The surface this binder covers is mixed: a greasy patch built from helix and strand residues, an exposed strand edge that offers backbone hydrogen bonds, a nearby loop, and a few charged side chains. It belongs to a ribokinase from an unclassified Chloroflexota bacterium, a member of the enzyme family that phosphorylates ribose. The binder is a 65-residue minibinder. All structures and binding effects described here are calculated, not measured, and only experiments could confirm them.

Target sequence: MIIVLGRPALALPPASLPPASPPLAPRTHRDDTRGFDGRDGLDGLGALVAVATAGTGAAVQLVGSVGDDREGDEVIIRLGRAGVGHAALLRDPAGRTPVTGLEREPVPRLDAQDVELGLRYLSEVRVLVLAEPLDGEAQAVALEGARYHGAEVVALVTSGSVPDPDLADAGTVLEAPPEDLEAFVQVVARYAAGMEAGKSAAEAFREATDAVGWERADA

Starting binder sequence: MRRRRLKNPFMFMRVSEGEGVVLAVRGRDDDGEVVDIEEYEIKSFEEFLEVRERLRRRVEELRRR

The two are predicted to dock like this:
């Protein structure tokens, strides 16, 4: 299975959405699963990668935290609809679930104990994707967990950042673009899925980049 | 090309619609500033394998004194 470590966010505040209106006409076969952002109303790099990974058909768990709030409940519903496992997604009653475009503090905790718990009870971990910075102790627990499982490590970093040397040496480092994350998220998801299926990192990367096709688009 | 010595050099990849696939080496210079070096835009899988191996060796050289 693939584990993604990162705190999810809600892309659209639930309170700002109109209630689901009754249909004005008989129900049709209209499916609008990509009408707003193609990410099921979720945000946060970890959640975006986890949803894309589920979309490949690979087994994926999101390890992270949400607040004990309505926004956290909505995140969990949306992860479930996307096919992302969230049994190791924790609730922090002192934290507030992030919502894109809103200032919400404090962010939910994700410390070393949380990471250890999320990794301890999972079996057959083949890939660990670190989708956000962790404090040094939490990072050490994550890397130890990956070593225990013999898992491949994928570190996602923001533009211009420098990961801790132990993280940089533990696996593949992928720098996210500052905007337009869609192509990046799909590459990460397919890369992780390929390695979960037993492909070498080089083969998984080849397939991930071919599958989204952006080299061809530049011709 | 000659490069400055870098602290904690590492290889990384960027992936975006505008740039495609880029392999690079990053580290800190003597003043502690973050420096990107050895950037290569990858156009094929064969080039990816070649550049990846070259940059892995480059990182090892930069770490050795």
């Amino acid at each position: 299975m693939i584990i993604v470590l990162g705190r999810p966010a809600l892309a659209l505040p639930p309170a700002s959405l109109p209630p689901a209106s009754p249909p004005l006409a008989p129900r049709t076969h209209r499916d609008d699963t990509r009408g707003f952002d193609g990410r099921d109303g979720l945000d946060g790099l970890g959640a975006l990668v986890a949803v894309a990974t589920a979309g490949t058909g690979a087994a994926v768990q999101l390890v992270g935290s949400v607040g004990d709030d309505r926004e956290g409940d909505e995140v969990i519903i949306r992860l479930g609809r996307a096919g992302v496992g969230h049994a190791a997604l924790l609730r922090d009653p002192a934290g507030r679930t992030p919502v894109t475009g809103l200032e919400r503090e404090p962010v939910p905790r994700l410390d070393a104990q949380d990471v250890e718990l999320g990794l301890r009870y999972l079996s057959e971990v083949r890939v660990l994707v670190l989708a956000e910075p962790l404090d040094g102790e939490a990072q050490a627990v994550a890397l130890e967990g990956a070593r225990y499982h013999g898992a491949e490590v994928v570190a996602l970093v923001t533009s211009g950042s420098v990961p801790d040397p132990d993280l940089a040496d533990a696996g593949t480092v992928l720098e996210a673009p500052p905007e337009d994350l869609e192509a990046f998220v799909q590459v990460v998801a397919r890369y992780a899925a390929g390695m979960e299926a037993g492909k070498s990192a080089a083969e998984a990367f080849r397939e991930a980049t071919d599958a989204v096709g952006w080299e061809r688009a530049d011709a | 090309m000659r490069r400055r010595r870098l602290k904690n050099p590492f290889m990384f990849m960027r992936v975006s619609e505008g740039e495609g696939v880029v392999l690079a080496v990053r580290g800190r210079d003597d003043d502690g500033e973050v420096v990107d070096i050895e950037e290569y835009e990858i156009k094929s899988f064969e080039e990816f394998l070649e550049v990846r191996e070259r940059l892995r060796r480059r990182v090892e050289e930069l770490r050795r004194r």

On the target, Val173 and Glu175 lie in the strand, Gly160 to Pro163 form the loop, and Phe205 and Trp214 sit in helices. In the starting design, the binder's first strand runs along the target strand, with backbone hydrogen bonds from Met13 to Val173 and Glu175. Its second and third strands reach the loop, and its long helix lies over Ala202, Phe205 and Arg206. This starting design is the first running best.

What happens with R26I? Binder Arg26, on the second strand, lies against target Gly160 and Val162, hydrogen-bonds through its side chain to the backbone of Ser161, and forms a salt bridge with Glu175.

Result: The substitution is predicted to impair binding severely, so the starting design remains the running best. The model no longer gives a trustworthy placement of the binder, so no new contacts can be read. A likely reason is that isoleucine, uncharged and nonpolar, can replace neither the salt bridge nor the side-chain hydrogen bond.

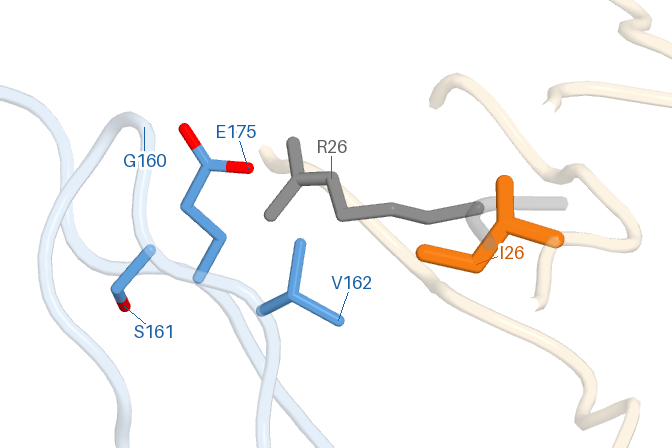
R26I in close-up, with the old side chain in gray, the new one in orange and target residues Gly160, Ser161, Val162 and Glu175 in blue. The close-ups each come from a single predicted structure, whose polar contacts are dashed; a bond that most other predictions lack is treated as absent in the text.

Next, V34T. Binder Val34, on the third strand, packs against target Val162. Does a side chain of similar size, but with a hydroxyl group, serve as well?

Result: The calculation disfavors this variant, and Val34 stays. Thr34 makes only faint contact with Gly160 and Val162. Elsewhere, binder Arg28 now packs on Val162 and Phe45 on Trp214, yet these gains do not rescue the prediction. Threonine's polarity probably suits this nonpolar contact less well.

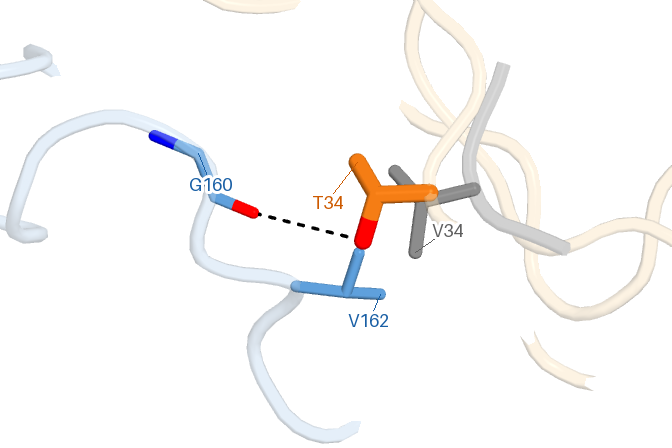
V34T in close-up, with target residues Gly160 and Val162.

The same position can be tried with a nonpolar ring: V34P. The residue being replaced is again Val34, resting on target Val162. What does proline do here?

Result: V34P is predicted to improve binding, and it becomes the running best. Pro34 packs on both Gly160 and Val162. Arg28 again gains Val162 and Phe45 again gains Trp214, but the threonine variant shows those same gains, so they cannot be what separates the two. The likelier difference is at position 34 itself, where a nonpolar side chain seems to fit the loop better than a polar one.

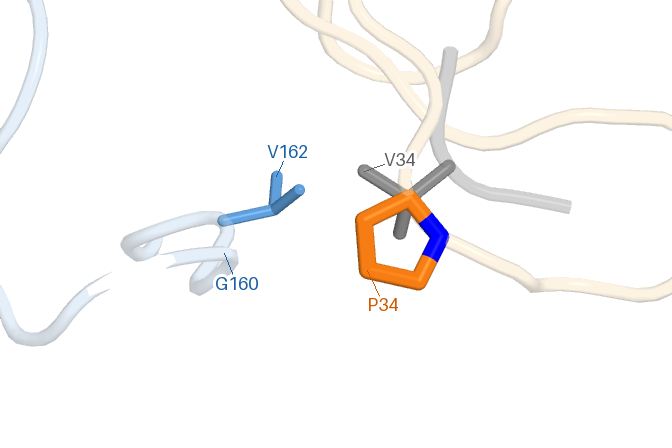
V34P in close-up, with target residues Gly160 and Val162.

Now consider R28Y. In the running best, binder Arg28, on the second strand, packs on target Val162. Can an aromatic ring take over from this long, charged side chain?

Result: No, according to the prediction: the variant falls far behind, and Arg28 is kept. The binder's position becomes uncertain in the model, leaving no contacts to compare. One modest contact with Val162 does not explain so large a drop, though the loss of positive charge may contribute.

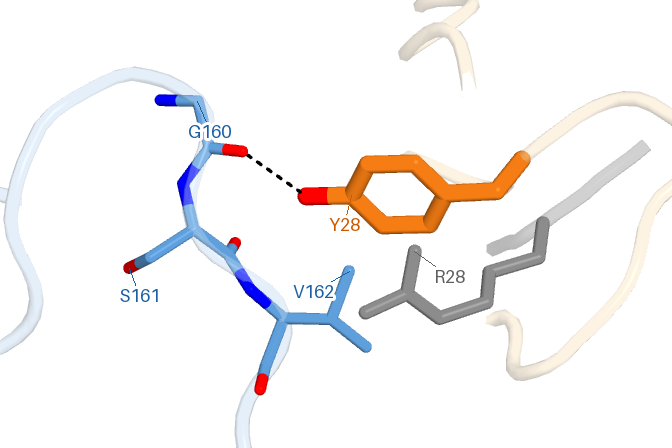
R28Y in close-up, with target residues Gly160, Ser161 and Val162.

What about F10L? Binder Phe10, on the first strand, reaches four target residues: Val162, Pro163, Ala168 and Val173. Leucine is also hydrophobic, but smaller and without a ring.

Result: The substitution is predicted to be very harmful and is not carried forward. No reliable arrangement of the complex emerges. Since leucine keeps the greasy character, the probable problem is the loss of the larger aromatic side chain that spans this pocket of contacts.

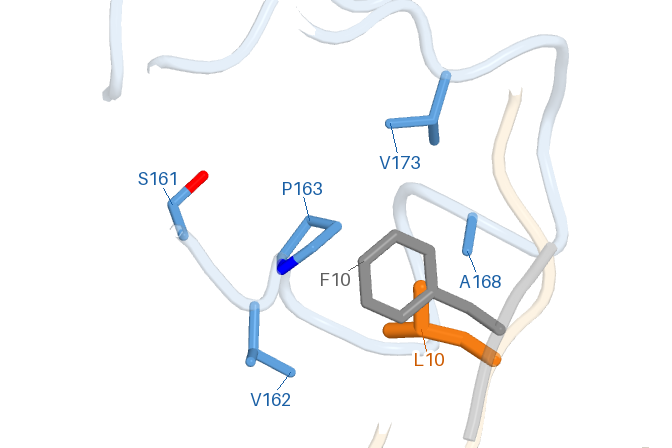
F10L in close-up, with target residues Ser161, Val162, Pro163, Ala168 and Val173.

Two phenylalanines change together in the next variant, F12N with F45L. Binder Phe12, on the first strand, packs on target Val173 and Glu175. Phe45, at the helix, packs on Ala202, Arg206 and Trp214. How does the pair fare?

Result: The calculation strongly disfavors the double variant, and both phenylalanines remain in the running best. The model cannot settle on a dependable pose. Both changes remove an aromatic ring, and the first also puts a polar group in its place, which may be why the pair does poorly. Because they were made together, the blame cannot be divided between them.

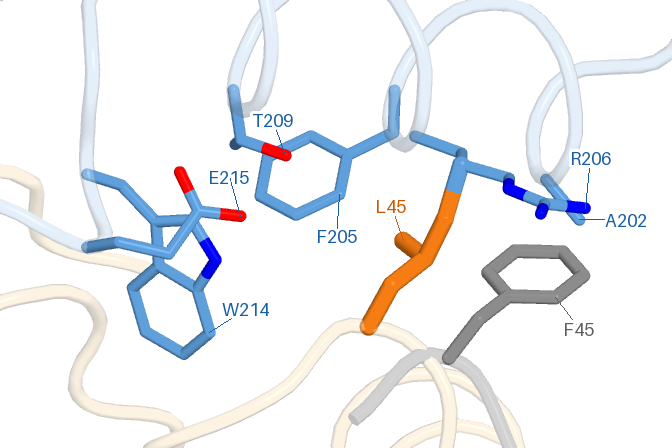
F45L in close-up, with target residues Ala202, Phe205, Arg206, Thr209, Trp214 and Glu215.

With R14K, one positive charge replaces another. Binder Arg14, on the first strand, lies against target Glu175. Does it matter which basic residue is there?

Result: Hardly at all: the substitution is predicted to be harmless, with binding about the same. It brings no gain, so Arg14 stays in the running best. Lys14 keeps the contact with Glu175, and the likely reason for the even result is that it keeps the positive charge beside an acidic residue.

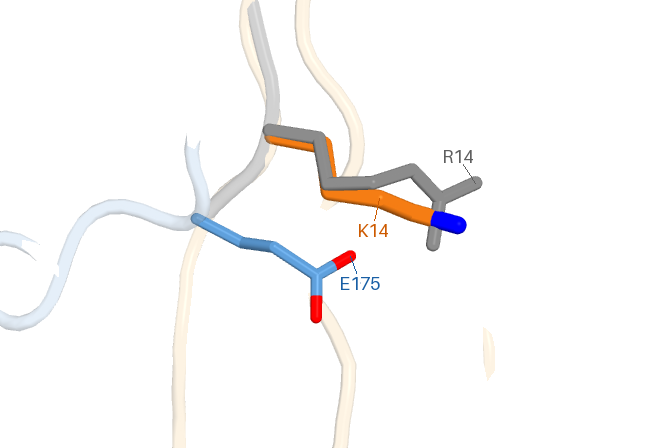
R14K in close-up, with target residue Glu175.

Then comes M13I, at the heart of the strand pairing. Binder Met13 packs on target Thr172, Leu174 and Phe205, while its backbone hydrogen-bonds to Val173 and Glu175. Would a branched side chain do better than this long, flexible one?

Result: This variant is favored by the calculation and becomes the running best. Ile13 keeps both backbone hydrogen bonds and still packs on Leu174 and Phe205, though Thr172 drops out of the list. The contacts alone therefore don't explain the gain. Isoleucine's less flexible side chain may be part of the answer, but that is only a guess.

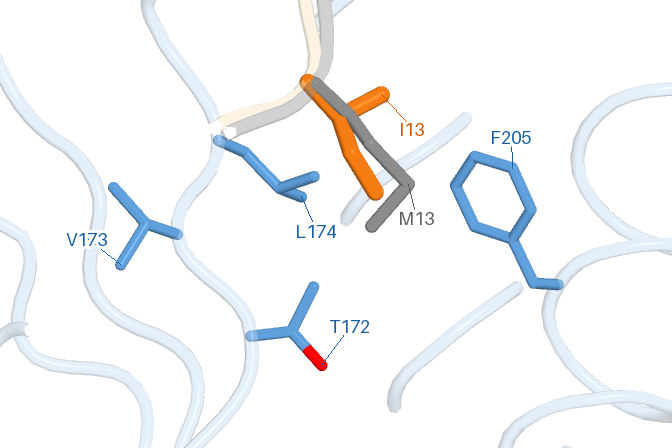
M13I in close-up, with target residues Thr172, Val173, Leu174 and Phe205.

At the rim of the interface, E17K reverses a charge. Binder Glu17, in a loop, only grazes target Ala183 and Val212. Is the sign of the charge important here?

Result: Apparently not: predicted binding is essentially unchanged, and Glu17 is retained. Lys17 lies loosely near Asp180 and Ala183. An acidic neighbor might be expected to welcome lysine, but a contact this slight probably contributes little either way.

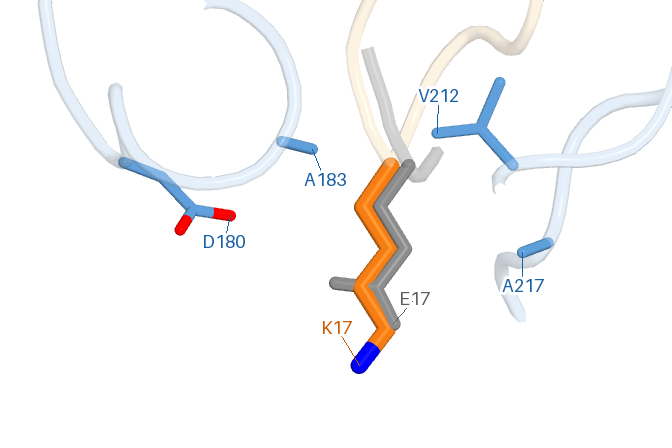
E17K in close-up, with target residues Asp180, Ala183, Val212 and Ala217.

The next variant pairs E41P with F48Y. Binder Glu41, on the third strand, has no lasting contact with the target. Phe48, on the helix, packs on target Phe205 and Trp214. What comes of changing both?

Result: Together they are predicted to improve binding, and the double variant becomes the running best. Pro41 still has no steady contact with the target, and Tyr48 packs on the same two aromatic residues as before. The contact lists therefore give no reason for the gain, and it can't be assigned to either substitution. What can be said is that tyrosine keeps the aromatic ring at position 48.

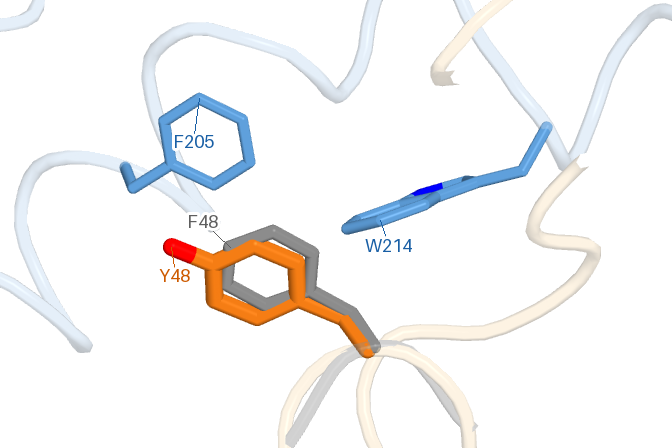
F48Y in close-up, with target residues Phe205 and Trp214.

Position 14 comes up again with R14N. Arg14 still packs on target Glu175 in the running best. Asparagine is polar but shorter and uncharged. Is polarity enough?

Result: It seems not: the variant is predicted to bind far worse, and Arg14 is kept. Asn14 does hydrogen-bond to Glu175, and binder Val15 picks up a contact with Trp214, but neither offsets the loss. Lysine was tolerated here and asparagine is not, which suggests that positive charge opposite Glu175 matters.

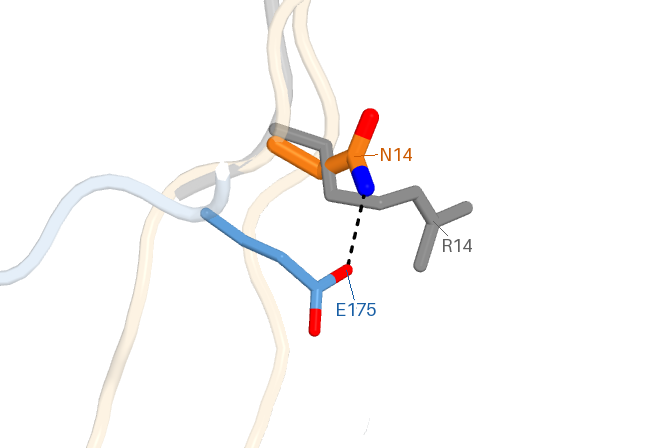
R14N in close-up, with target residue Glu175.

Another double change is F12W with I42L. Phe12 packs on target Val173 and Glu175, and binder Ile42, in a loop, packs on Trp214. Both replacements stay hydrophobic, and tryptophan is the larger aromatic. Does more bulk help?

Result: The pair is predicted to be very harmful, and Phe12 and Ile42 both stay. The modelled complex loses its well-defined pose, so the new side chains cannot be assigned contacts. Tryptophan may be too large for the space phenylalanine fills, but the leucine changed at the same time, so that remains unproven.

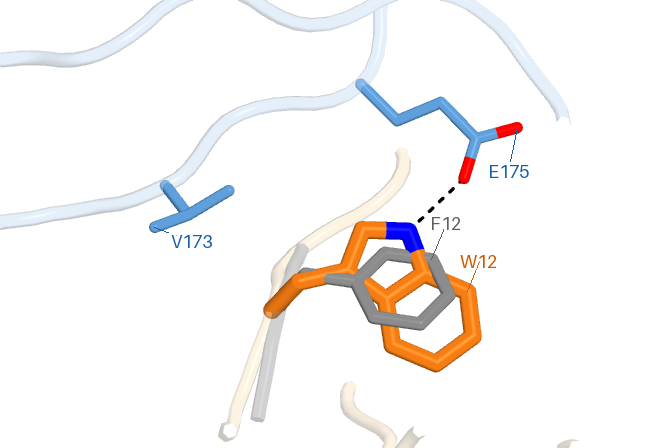
F12W in close-up, with target residues Val173 and Glu175.

A smaller step is V15I, which adds a single carbon. Binder Val15, on the first strand, packs on target Val187 and Val212. Is there room to gain from a slightly larger side chain?

Result: The calculation sees no real difference, and Val15 remains. Ile15 holds on to Val187 and exchanges Val212 for Phe205. One hydrophobic contact replaces another, which plausibly explains why the prediction barely moves.

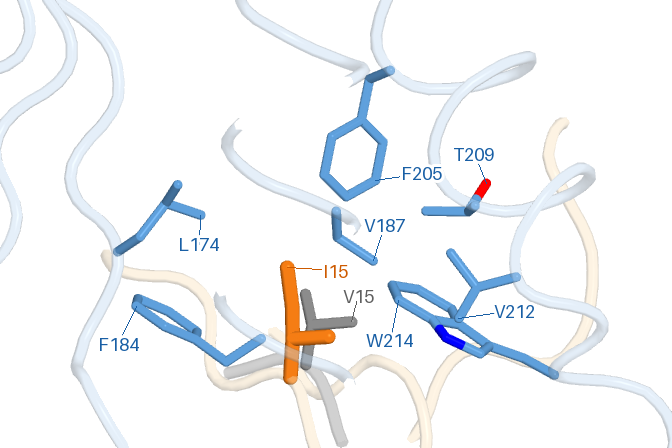
V15I in close-up, with target residues Leu174, Phe184, Val187, Phe205, Thr209, Val212 and Trp214.

What if the side chain at position 13 is cut back, with I13A? In the running best, Ile13 packs on target Leu174 and Phe205, and its backbone hydrogen-bonds to Val173 and Glu175.

Result: Predicted binding drops sharply, and Ile13 stays. The binder settles into a different pose, in which Ala13 retains a backbone hydrogen bond to Val173 only and no longer packs on Leu174 or Phe205. Alanine is probably too small to fill this hydrophobic spot, although the shifted pose makes it hard to separate cause from consequence.

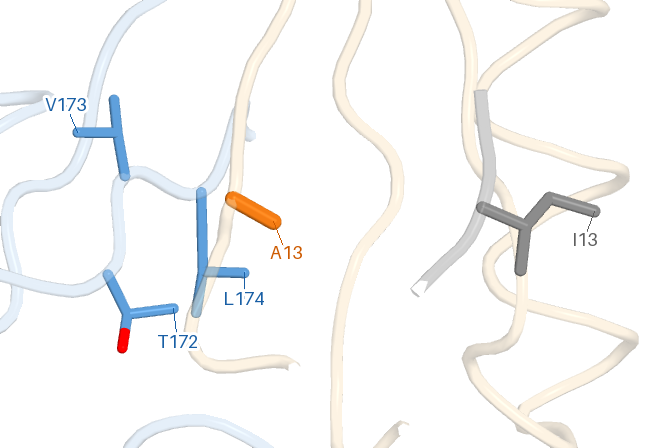
I13A in close-up, with the old binder laid onto the new pose and target residues Thr172, Val173 and Leu174.

Finally, Y48S tests the helix position that faces target Phe205 and Trp214, both of which Tyr48 packs against. Serine keeps a hydroxyl group but has no ring. Can it hold the place?

Result: The substitution is predicted to impair binding greatly and is not adopted. Ser48 has no stable contact with the target, and a new contact between binder Ser16 and target Pro177 does not compensate. The likely reason is the loss of the aromatic ring that met two aromatic residues.

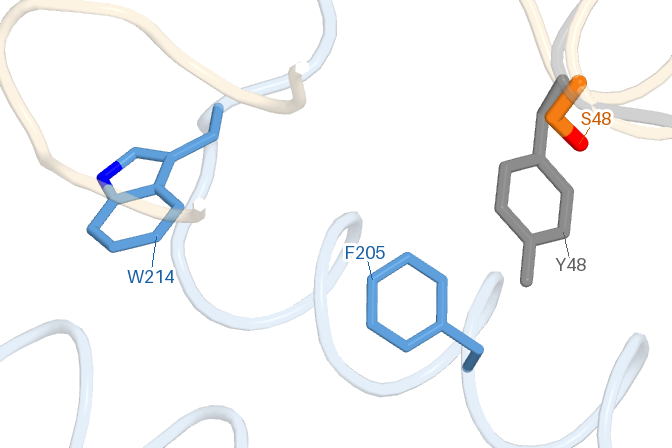
Y48S in close-up, with target residues Phe205 and Trp214.

The overall best is therefore the running best that carries V34P, M13I, E41P and F48Y. It is predicted to bind far better than the starting design, with a confidently modelled interface.

Final binder sequence: MRRRRLKNPFMFIRVSEGEGVVLAVRGRDDDGEPVDIEEYPIKSFEEYLEVRERLRRRVEELRRR

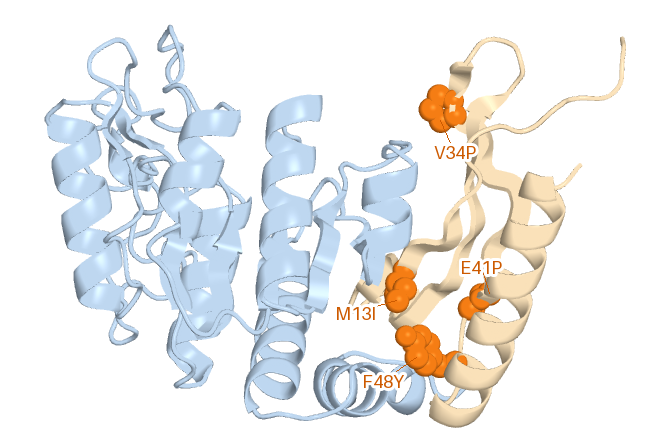
The whole final complex, with the target in pale blue, the binder in pale orange and the side chains that differ from the start shown as orange spheres.

What does this target want from a binder? The predictions favor a first strand that pairs with the target strand through the backbone of residue 13 and carries a sizeable hydrophobic side chain there: isoleucine over methionine, with alanine far behind. Position 10 calls for phenylalanine rather than leucine against Val162, Pro163, Ala168 and Val173. Position 14 needs a positive charge near Glu175, from arginine or lysine, and position 15 accepts either valine or isoleucine.

Near the target loop, the predictions favor keeping Arg26, with its salt bridge and hydrogen bond, and Arg28, while position 34 prefers proline to valine and valine to threonine. On the helix, position 48 wants an aromatic side chain facing Phe205 and Trp214; phenylalanine and tyrosine both serve, and which is better remains open because E41P came along with the change. Phenylalanine at 12 and 45 and isoleucine at 42 are best kept for now, though their replacements were tried only in pairs. The things to avoid are removing charge beside Glu175, trimming the central hydrophobic side chains, and expecting much from the rim at position 17.